The target was a NUDIX hydrolase from Ruegeria lacuscaerulensis.

Target sequence: MSRLWWYQPPESDRIPVRQQSAALCYRLRAGAPEVLLITTRKSGRWIIPKGGLIKGMSSFEAAQQEAWEEAGVRGVCSAEMIGRYTHIKQRRKNGAVLCLVDVFPLMVMSLSERYPECDDRERVWFSIRAAAARVDQPELAQMLRQVATQSH

Starting minibinder sequence: DEPVTAEEAELAYNQLMDALKGYAKGLEDEVKNDPDLSDDKKKKHKKLVKDIKKIIKKLKKLFKKYKKAGDWNSAYDVVMEKAQEEVAALFQ

Folding the sequences together gives this model.
Amino acid sequence: MSRLWWYQPPESDRIPVRQQSAALCYRLRAGAPEVLLITTRKSGRWIIPKGGLIKGMSSFEAAQQEAWEEAGVRGVCSAEMIGRYTHIKQRRKNGAVLCLVDVFPLMVMSLSERYPECDDRERVWFSIRAAAARVDQPELAQMLRQVATQSH
Amino acid sequence: DEPVTAEEAELAYNQLMDALKGYAKGLEDEVKNDPDLSDDKKKKHKKLVKDIKKIIKKLKKLFKKYKKAGDWNSAYDVVMEKAQEEVAALFQ
Repeated sequence: MSRLWWYQPPESDRIPVRQQSAALCYRLRAGAPEVLLITTRKSGRWIIPKGGLIKGMSSFEAAQQEAWEEAGVRGVCSAEMIGRYTHIKQRRKNGAVLCLVDVFPLMVMSLSERYPECDDRERVWFSIRAAAARVDQPELAQMLRQVATQSH
Repeated sequence: DEPVTAEEAELAYNQLMDALKGYAKGLEDEVKNDPDLSDDKKKKHKKLVKDIKKIIKKLKKLFKKYKKAGDWNSAYDVVMEKAQEEVAALFQ
């Protein structure tokens, strides 16, 4: 299903597109949710756990797997997408890539102290307001606010 | 810490139930609608859905108990702790 939209013509005048899946990890605190952000490995920017397509997994399953690998998160990930944001990644040798990031809500049940990327990344709980102020993409900030206010 | 209100416990419970149901629905929809899903993945998904439905039943019973008692702190804390334990077991 998702593979068909990933069609990229061989023509050099198009920006290559990279599909990603992301988990917007949240927990309840007396009815006021908090969200988990992690740092990127290189620049230390605040993001949500995300990664490329994983063979044999749907997008929401891949988001759940990335939450484990990058943040040590176990929880329940809804297949109902909150939204999508884009990010243009500059690559030194190959020029720009357009990353399309599908975002799925993940209610966090537990955090492990040991997980695949625990030595490479920081992870921190933020209020919705603080998280929205820290992420670079306005669309992602808007989705963070949706977790606080929308019923599913 | 501050006492949990009835409104806070109800909201948290409803969000927890919606999250569990949403996860189960996603797995069910893949079983029904994905022609490329292997028989092994279908079997694993069906088992996981069954286990999630059992968790939902347990949490409903527990929430109802504390709601009936008017014990909103336990309706929140005990239900969330039980949910964490039960969901962690799905990944073992």

All structures and binding outcomes here were computed predictions, not experimental measurements.

## Candidate 1: position 84

With Q to E at binder position 84, the predicted strength of binding persisted. Both side chains lay against target M109 from helix 3, so the added negative charge appeared to matter little. The starting design remained the template, meaning the best design so far, on which each new candidate was built.

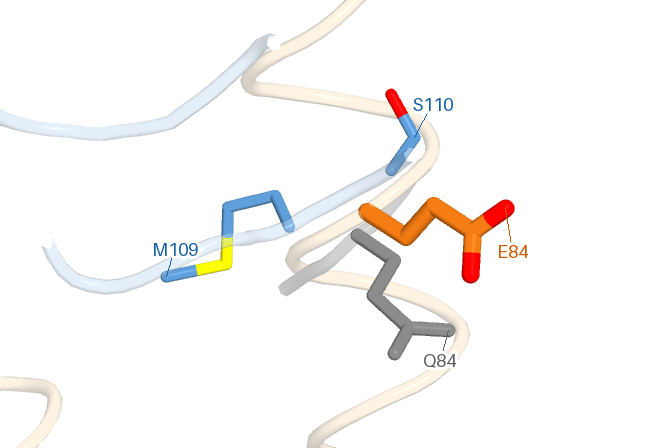
Q to E at position 84 near target M109 and S110, with the old side chain gray, the new one orange and target residues blue. Only one of the repeated predictions is pictured each time, with dashes for its possible hydrogen bonds; the text goes by what most predictions agree on, which may be fewer bonds.

## Candidate 2: positions 17 and 84

M to I at position 17, with Q to E at position 84, left the binder's predicted hold about as it was. Position 17 had no stable contact with the target in either form, and binder E84 again kept the contact with target M109. Neither replacement was kept.

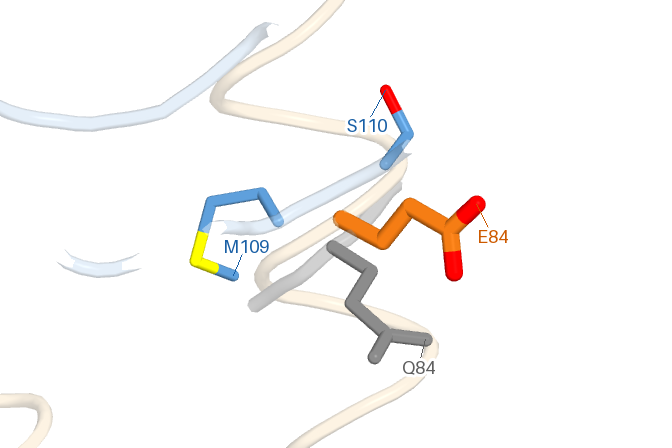
Q to E at position 84, beside target M109 and S110.

## Candidate 3: position 23

The prediction for Y to F at position 23 placed it far below the template. From helix 1, binder Y23 had rested against target F60, Q64 and V76 and hydrogen-bonded to Q64. The variant could not be placed reliably on the target. Since phenylalanine lacks only the hydroxyl, that hydrogen bond was the likely loss.

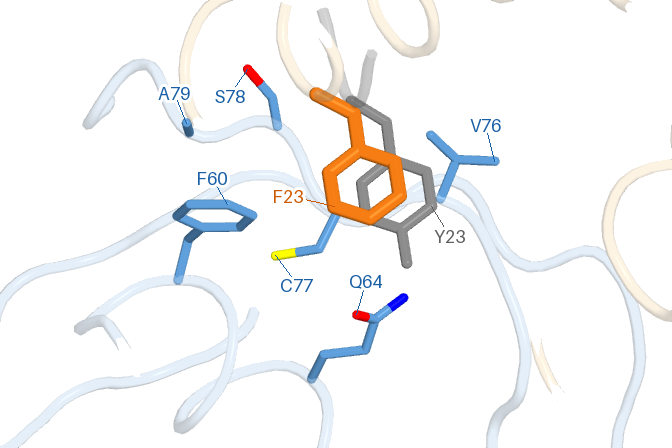
Y to F at position 23, among target F60, Q64 and V76.

## Candidate 4: position 16

The binder with L to S at position 16 was expected to bind far less avidly than the template. Binder L16 had sat against target M107, and no trustworthy complex emerged with serine. A small polar side chain was probably a poor substitute for leucine beside a greasy methionine.

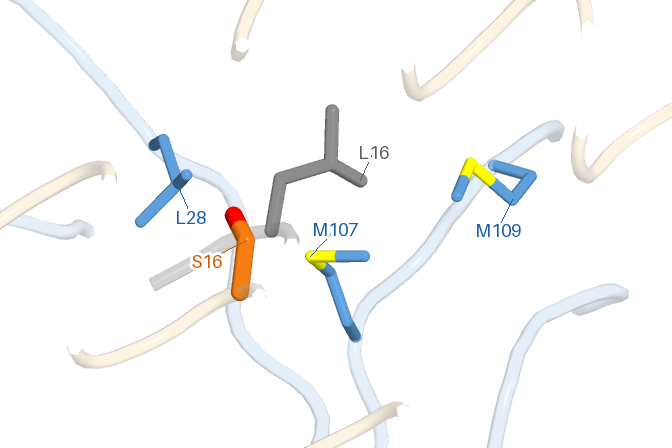
L to S at position 16, with target L28, M107 and M109.

## Candidate 5: positions 27 and 91

Modeling suggested that, with L to W at position 27 and F to S at position 91, the binder lost much of its affinity. Binder L27 had touched target F60, and binder F91 had lain against target Q64 and R74. The variant's placement was uncertain. Crowding by tryptophan, loss of the phenyl ring, or both could have been responsible.

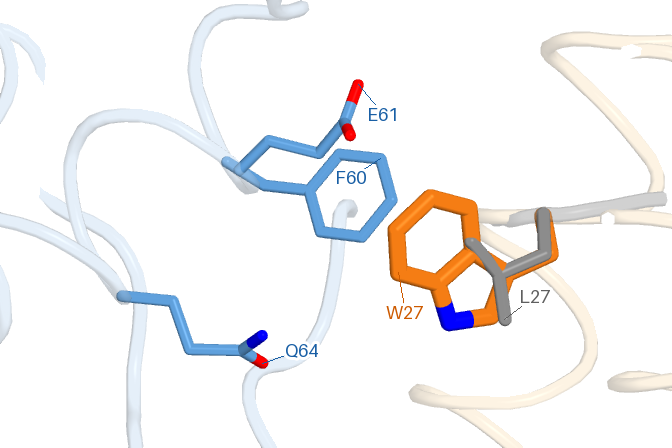
L to W at position 27, near target F60, E61 and Q64.

## Candidate 6: position 22

With G to S at position 22, the predicted strength of binding grew greatly. The glycine had only grazed target S78 and A79, whereas serine nestled against S78 and hydrogen-bonded to it. A short hydroxyl side chain seemed well matched to this polar spot on a target loop, and replacing glycine may also have steadied helix 1. This candidate became the template.

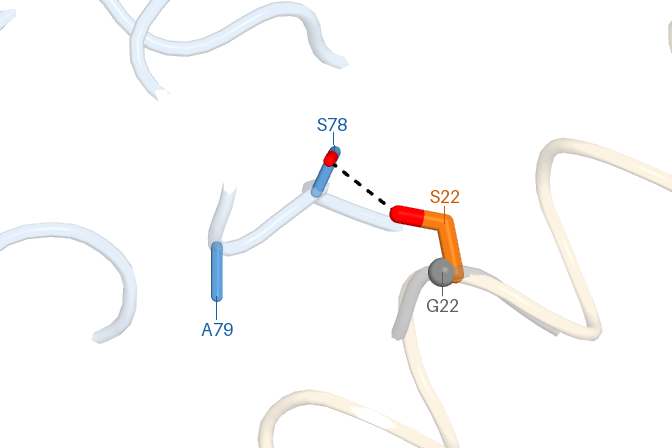
G to S at position 22, beside target S78 and A79.

## Candidate 7: position 4

V to I at position 4 left the modeled hold on the target essentially unchanged. This loop position had no lasting target contact with either residue. Elsewhere, binder V87 picked up target G75, binder S22 lost its packing against target S78, and binder Y76 lost its hydrogen bond to the backbone of target L28. The replacement was dropped.

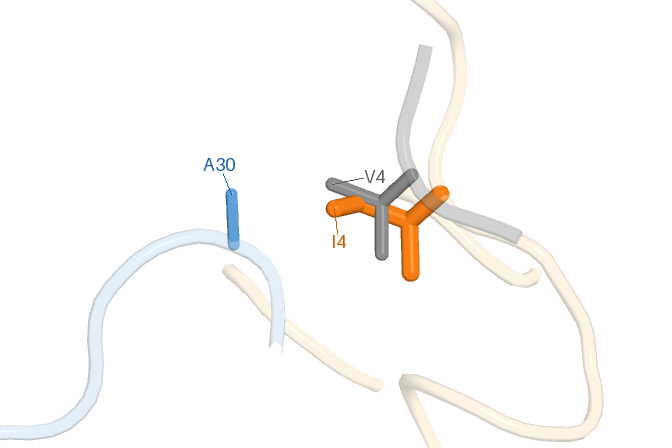
V to I at position 4, with target A30.

## Candidate 8: positions 30 and 80

E to P at position 30, with M to K at position 80, was computed to be level with the template, which stayed in place. Binder E30 had hydrogen-bonded to target S58 and touched F60, but sat near the like charge of target E61. Proline kept none of this. Binder K80 traded methionine's packing against target L28 for a hydrogen bond to its backbone.

Binder H45 also gained a hydrogen bond to target E61, while binder E8, S22 and Y76 lost contacts with target A30, S78 and L28, respectively. Gains and losses may have canceled out.

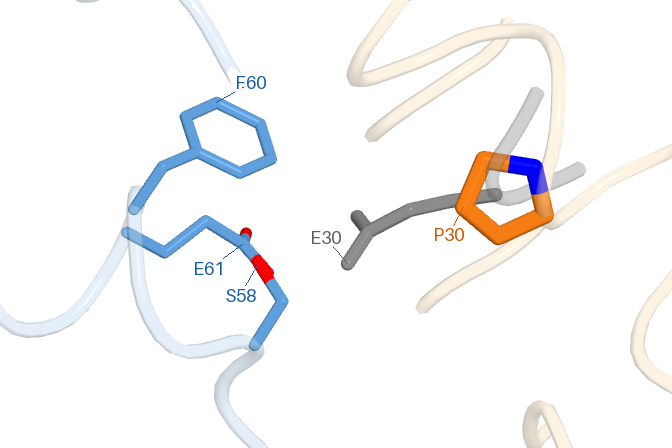
E to P at position 30, near target S58, F60 and E61.

## Candidate 9: positions 22 and 91

With S to R at position 22 and F to K at position 91, the binder was predicted to bind much less avidly than the template. No dependable bound structure was found. Arginine may have been too long for the spot beside target S78, and lysine would have put a positive charge where the ring had met target R74. The two effects could not be separated.

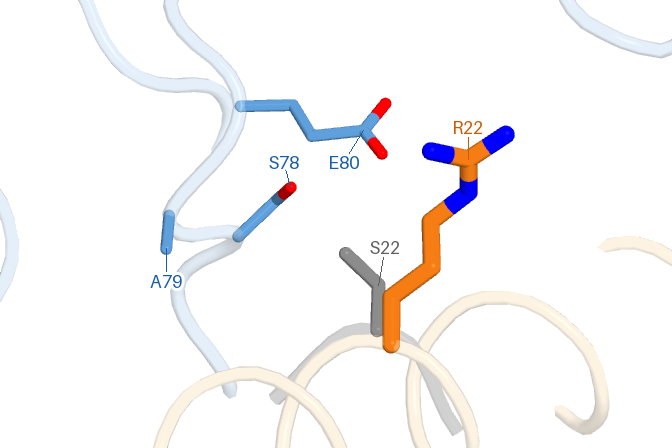
S to R at position 22, overlaid on the template's pose, with target S78, A79 and E80.

## Candidate 10: position 26

Modeling indicated a large loss of affinity upon G to R at position 26. The glycine had just brushed target F60 and A79, and the variant had no well-defined position on the target. Helix 1 plausibly passed too close to the target here to admit a long side chain.

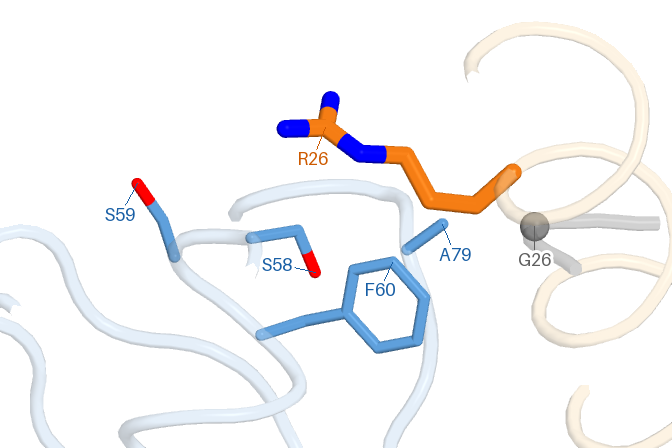
G to R at position 26, near target S58, F60 and A79.

## Candidate 11: position 41

For K to R at position 41, the computed strength of binding grew. From helix 2, both residues hydrogen-bonded to the backbone of target G56 and formed a salt bridge with target E61. Arginine's broad guanidinium group may have served both partners more comfortably. Binder H45 also gained a hydrogen bond to target E61, while binder E8 let go of target A30. R41 joined S22 in the template.

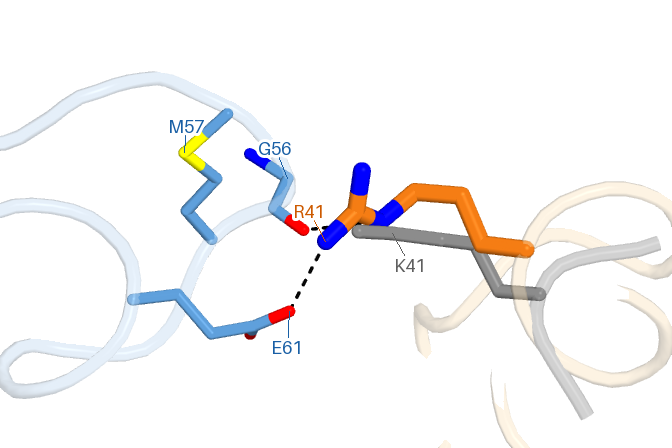
K to R at position 41, with target G56, M57 and E61.

## Candidate 12: position 84

Q to L at position 84 left the predicted hold far looser than the template's. Glutamine had leaned on target M109, and the leucine variant could not be positioned with confidence. The contacts did not explain this, since leucine usually suits a methionine neighbor. Given that glutamate had been tolerated, the site may have needed a polar tip or an unbranched stem.

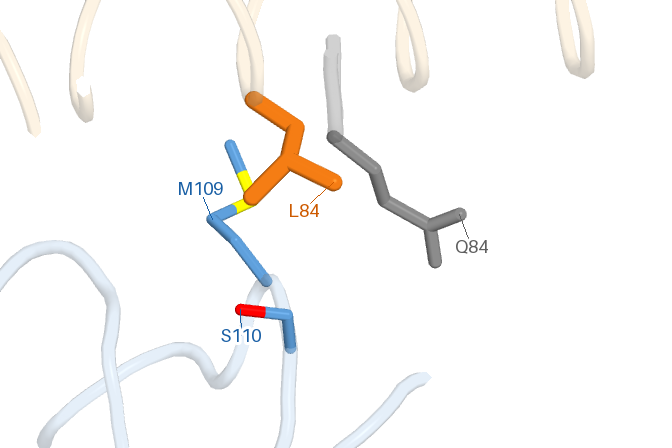
Q to L at position 84, beside target M109 and S110.

## Candidate 13: position 23

Y to F at position 23, now on the template carrying S22 and R41, ranked far below it in the prediction. This time the ring still sat against target F60, Q64 and V76, and only the hydrogen bond to Q64 was missing. That strengthened the inference that the hydroxyl itself mattered.

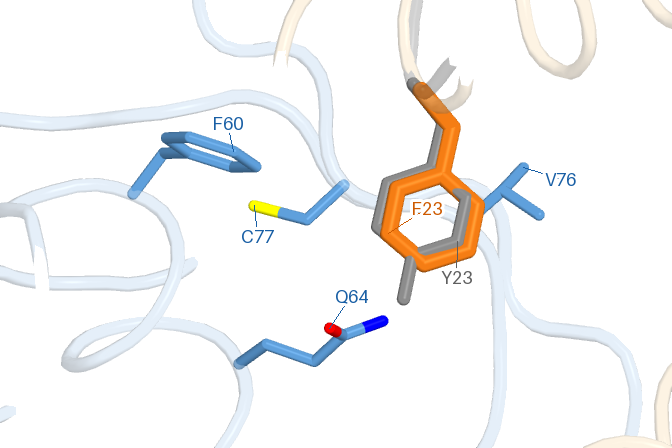
Y to F at position 23, with target F60, Q64, V76 and C77.

## Candidate 14: position 20

The binder with L to N at position 20 was expected to bind far less avidly than the template. Leucine had made only glancing contact with target V76, yet asparagine gave no reliable complex. So slight a contact hardly explained the loss. The leucine may have supported the binder's own helical bundle, a job poorly suited to polar asparagine.

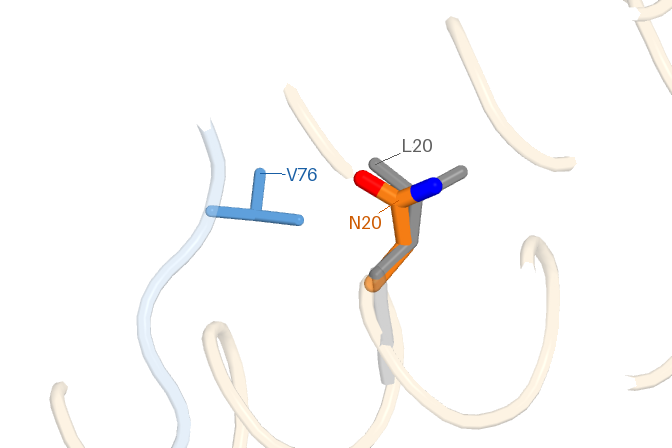
L to N at position 20, overlaid on the template's pose, with target V76.

## Candidate 15: position 37

Modeling suggested that the binder lost affinity upon L to F at position 37. This loop leucine had skimmed target G56, while phenylalanine found no steady partner, and binder M80 lost its contact with target L28. The larger ring may have shifted how the binder sat.

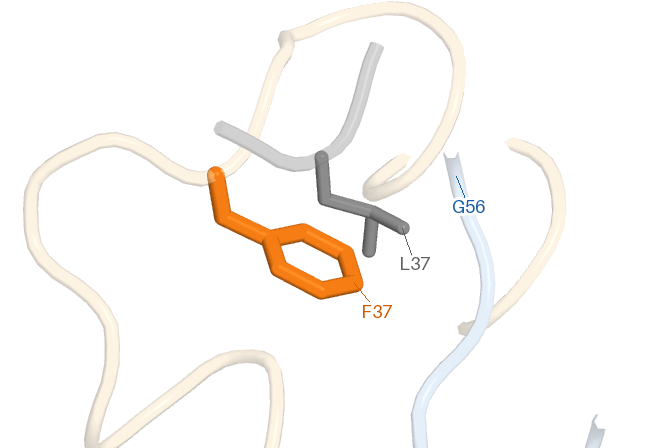
L to F at position 37, near target G56.

## Candidate 16: positions 11 and 12

With L to D at position 11 and A to G at position 12, the predicted strength of binding rose. Binder L11 had only brushed target S151, and aspartate made no stable contact. Position 12 stayed in faint contact with target L28. Elsewhere, binder L16 gained target M109 and binder V87 lost target V76, hinting at a small reseating. Neither replacement could be credited alone, and both entered the template.

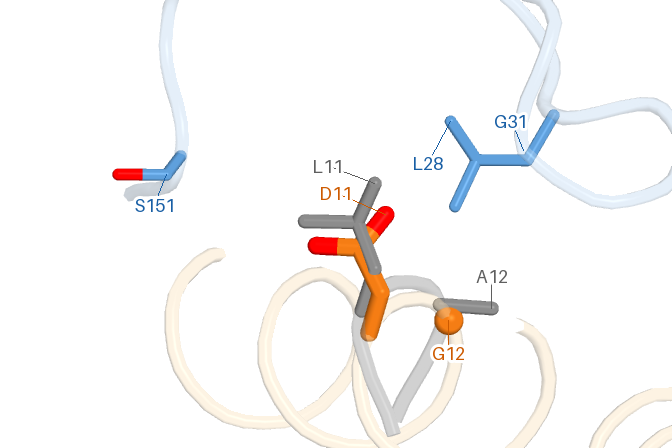
L to D at position 11 and A to G at position 12, with target L28, G31 and S151.

## Candidate 17: positions 27 and 91

L to D at position 27, with F to L at position 91, left the modeled hold much looser than the template's. The bound arrangement was unresolved. Aspartate would have placed a charge against the ring of target F60, and leucine offered less flat surface to target Q64 and R74. Either could have accounted for the loss.

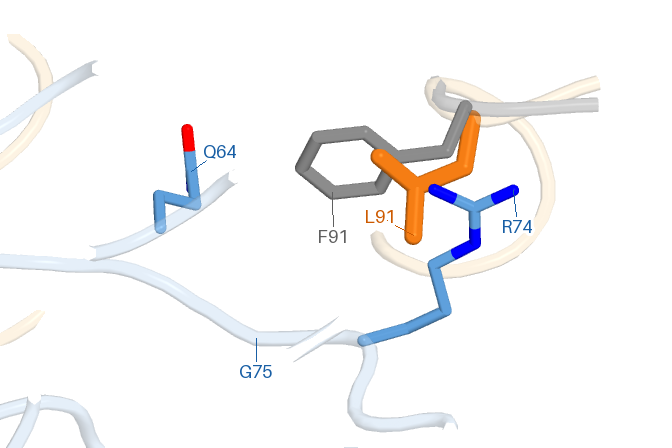
F to L at position 91, overlaid on the template's pose, with target Q64, R74 and G75.

## Candidate 18: position 87

The prediction for V to L at position 87 put it far below the template. Valine had touched target M109, and leucine reached target V76 as well. However, binder F91 lost target Q64 while gaining G75, and binder L16 lost target M109. The longer side chain seemed to win its extra contact by displacing its neighbors.

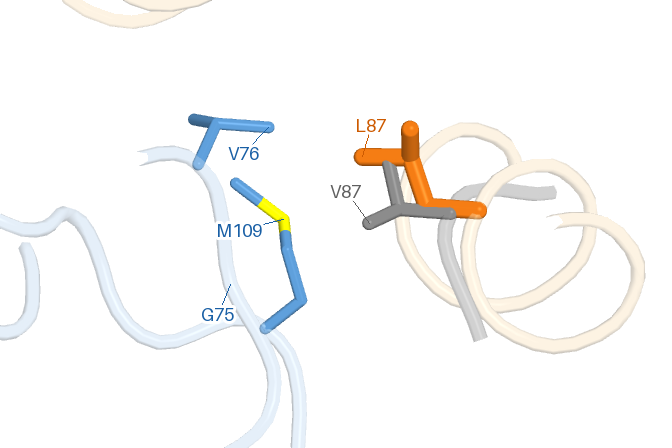
V to L at position 87, among target G75, V76 and M109.

## The final design and what the target favored

Candidate 16 was the best overall, with predicted binding far better than the start. It carried L to D at position 11, A to G at position 12, G to S at position 22 and K to R at position 41.

Final sequence: DEPVTAEEAEDGYNQLMDALKSYAKGLEDEVKNDPDLSDDRKKKHKKLVKDIKKIIKKLKKLFKKYKKAGDWNSAYDVVMEKAQEEVAALFQ

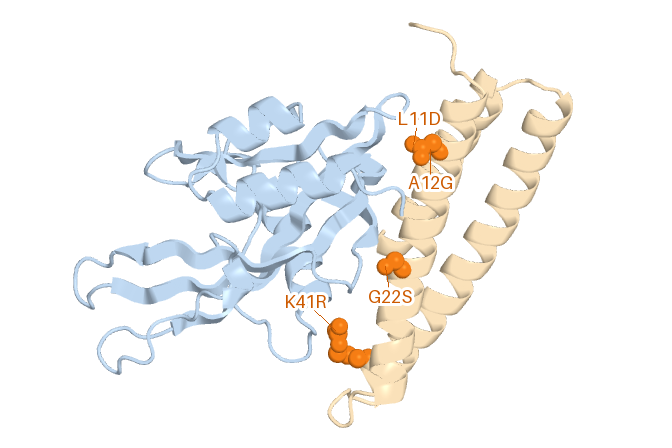
The whole final complex, with the target pale blue, the binder pale orange and side chains that differ from the start as orange spheres.

The predictions favored closely fitted packing with a few well-placed polar groups. On helix 1, that meant tyrosine at 23, with its ring against target F60 and V76 and its hydroxyl bonded to target Q64, and serine at 22 for target S78. On helix 2, arginine at 41 was preferred to lysine for bridging target G56 and E61, with binder H45 also bonding to that glutamate.

Around these, binder L16, Q84 and V87 gathered on target M109. The favored side chains were hydrophobic at 16, glutamine or glutamate at 84, and compact at 87. Binder Q15, A19 and E30 met target L28, M107 and S58, respectively, though none was tested alone. Binder L27 on target F60, and binder F91 on target Q64 and R74, looked worth keeping, but were only ever changed in double replacements.

The predictions argued against removing the hydroxyl at binder position 23, putting small polar residues at 16 or 20, adding bulk at 26, 37 or 87, or using leucine at 84.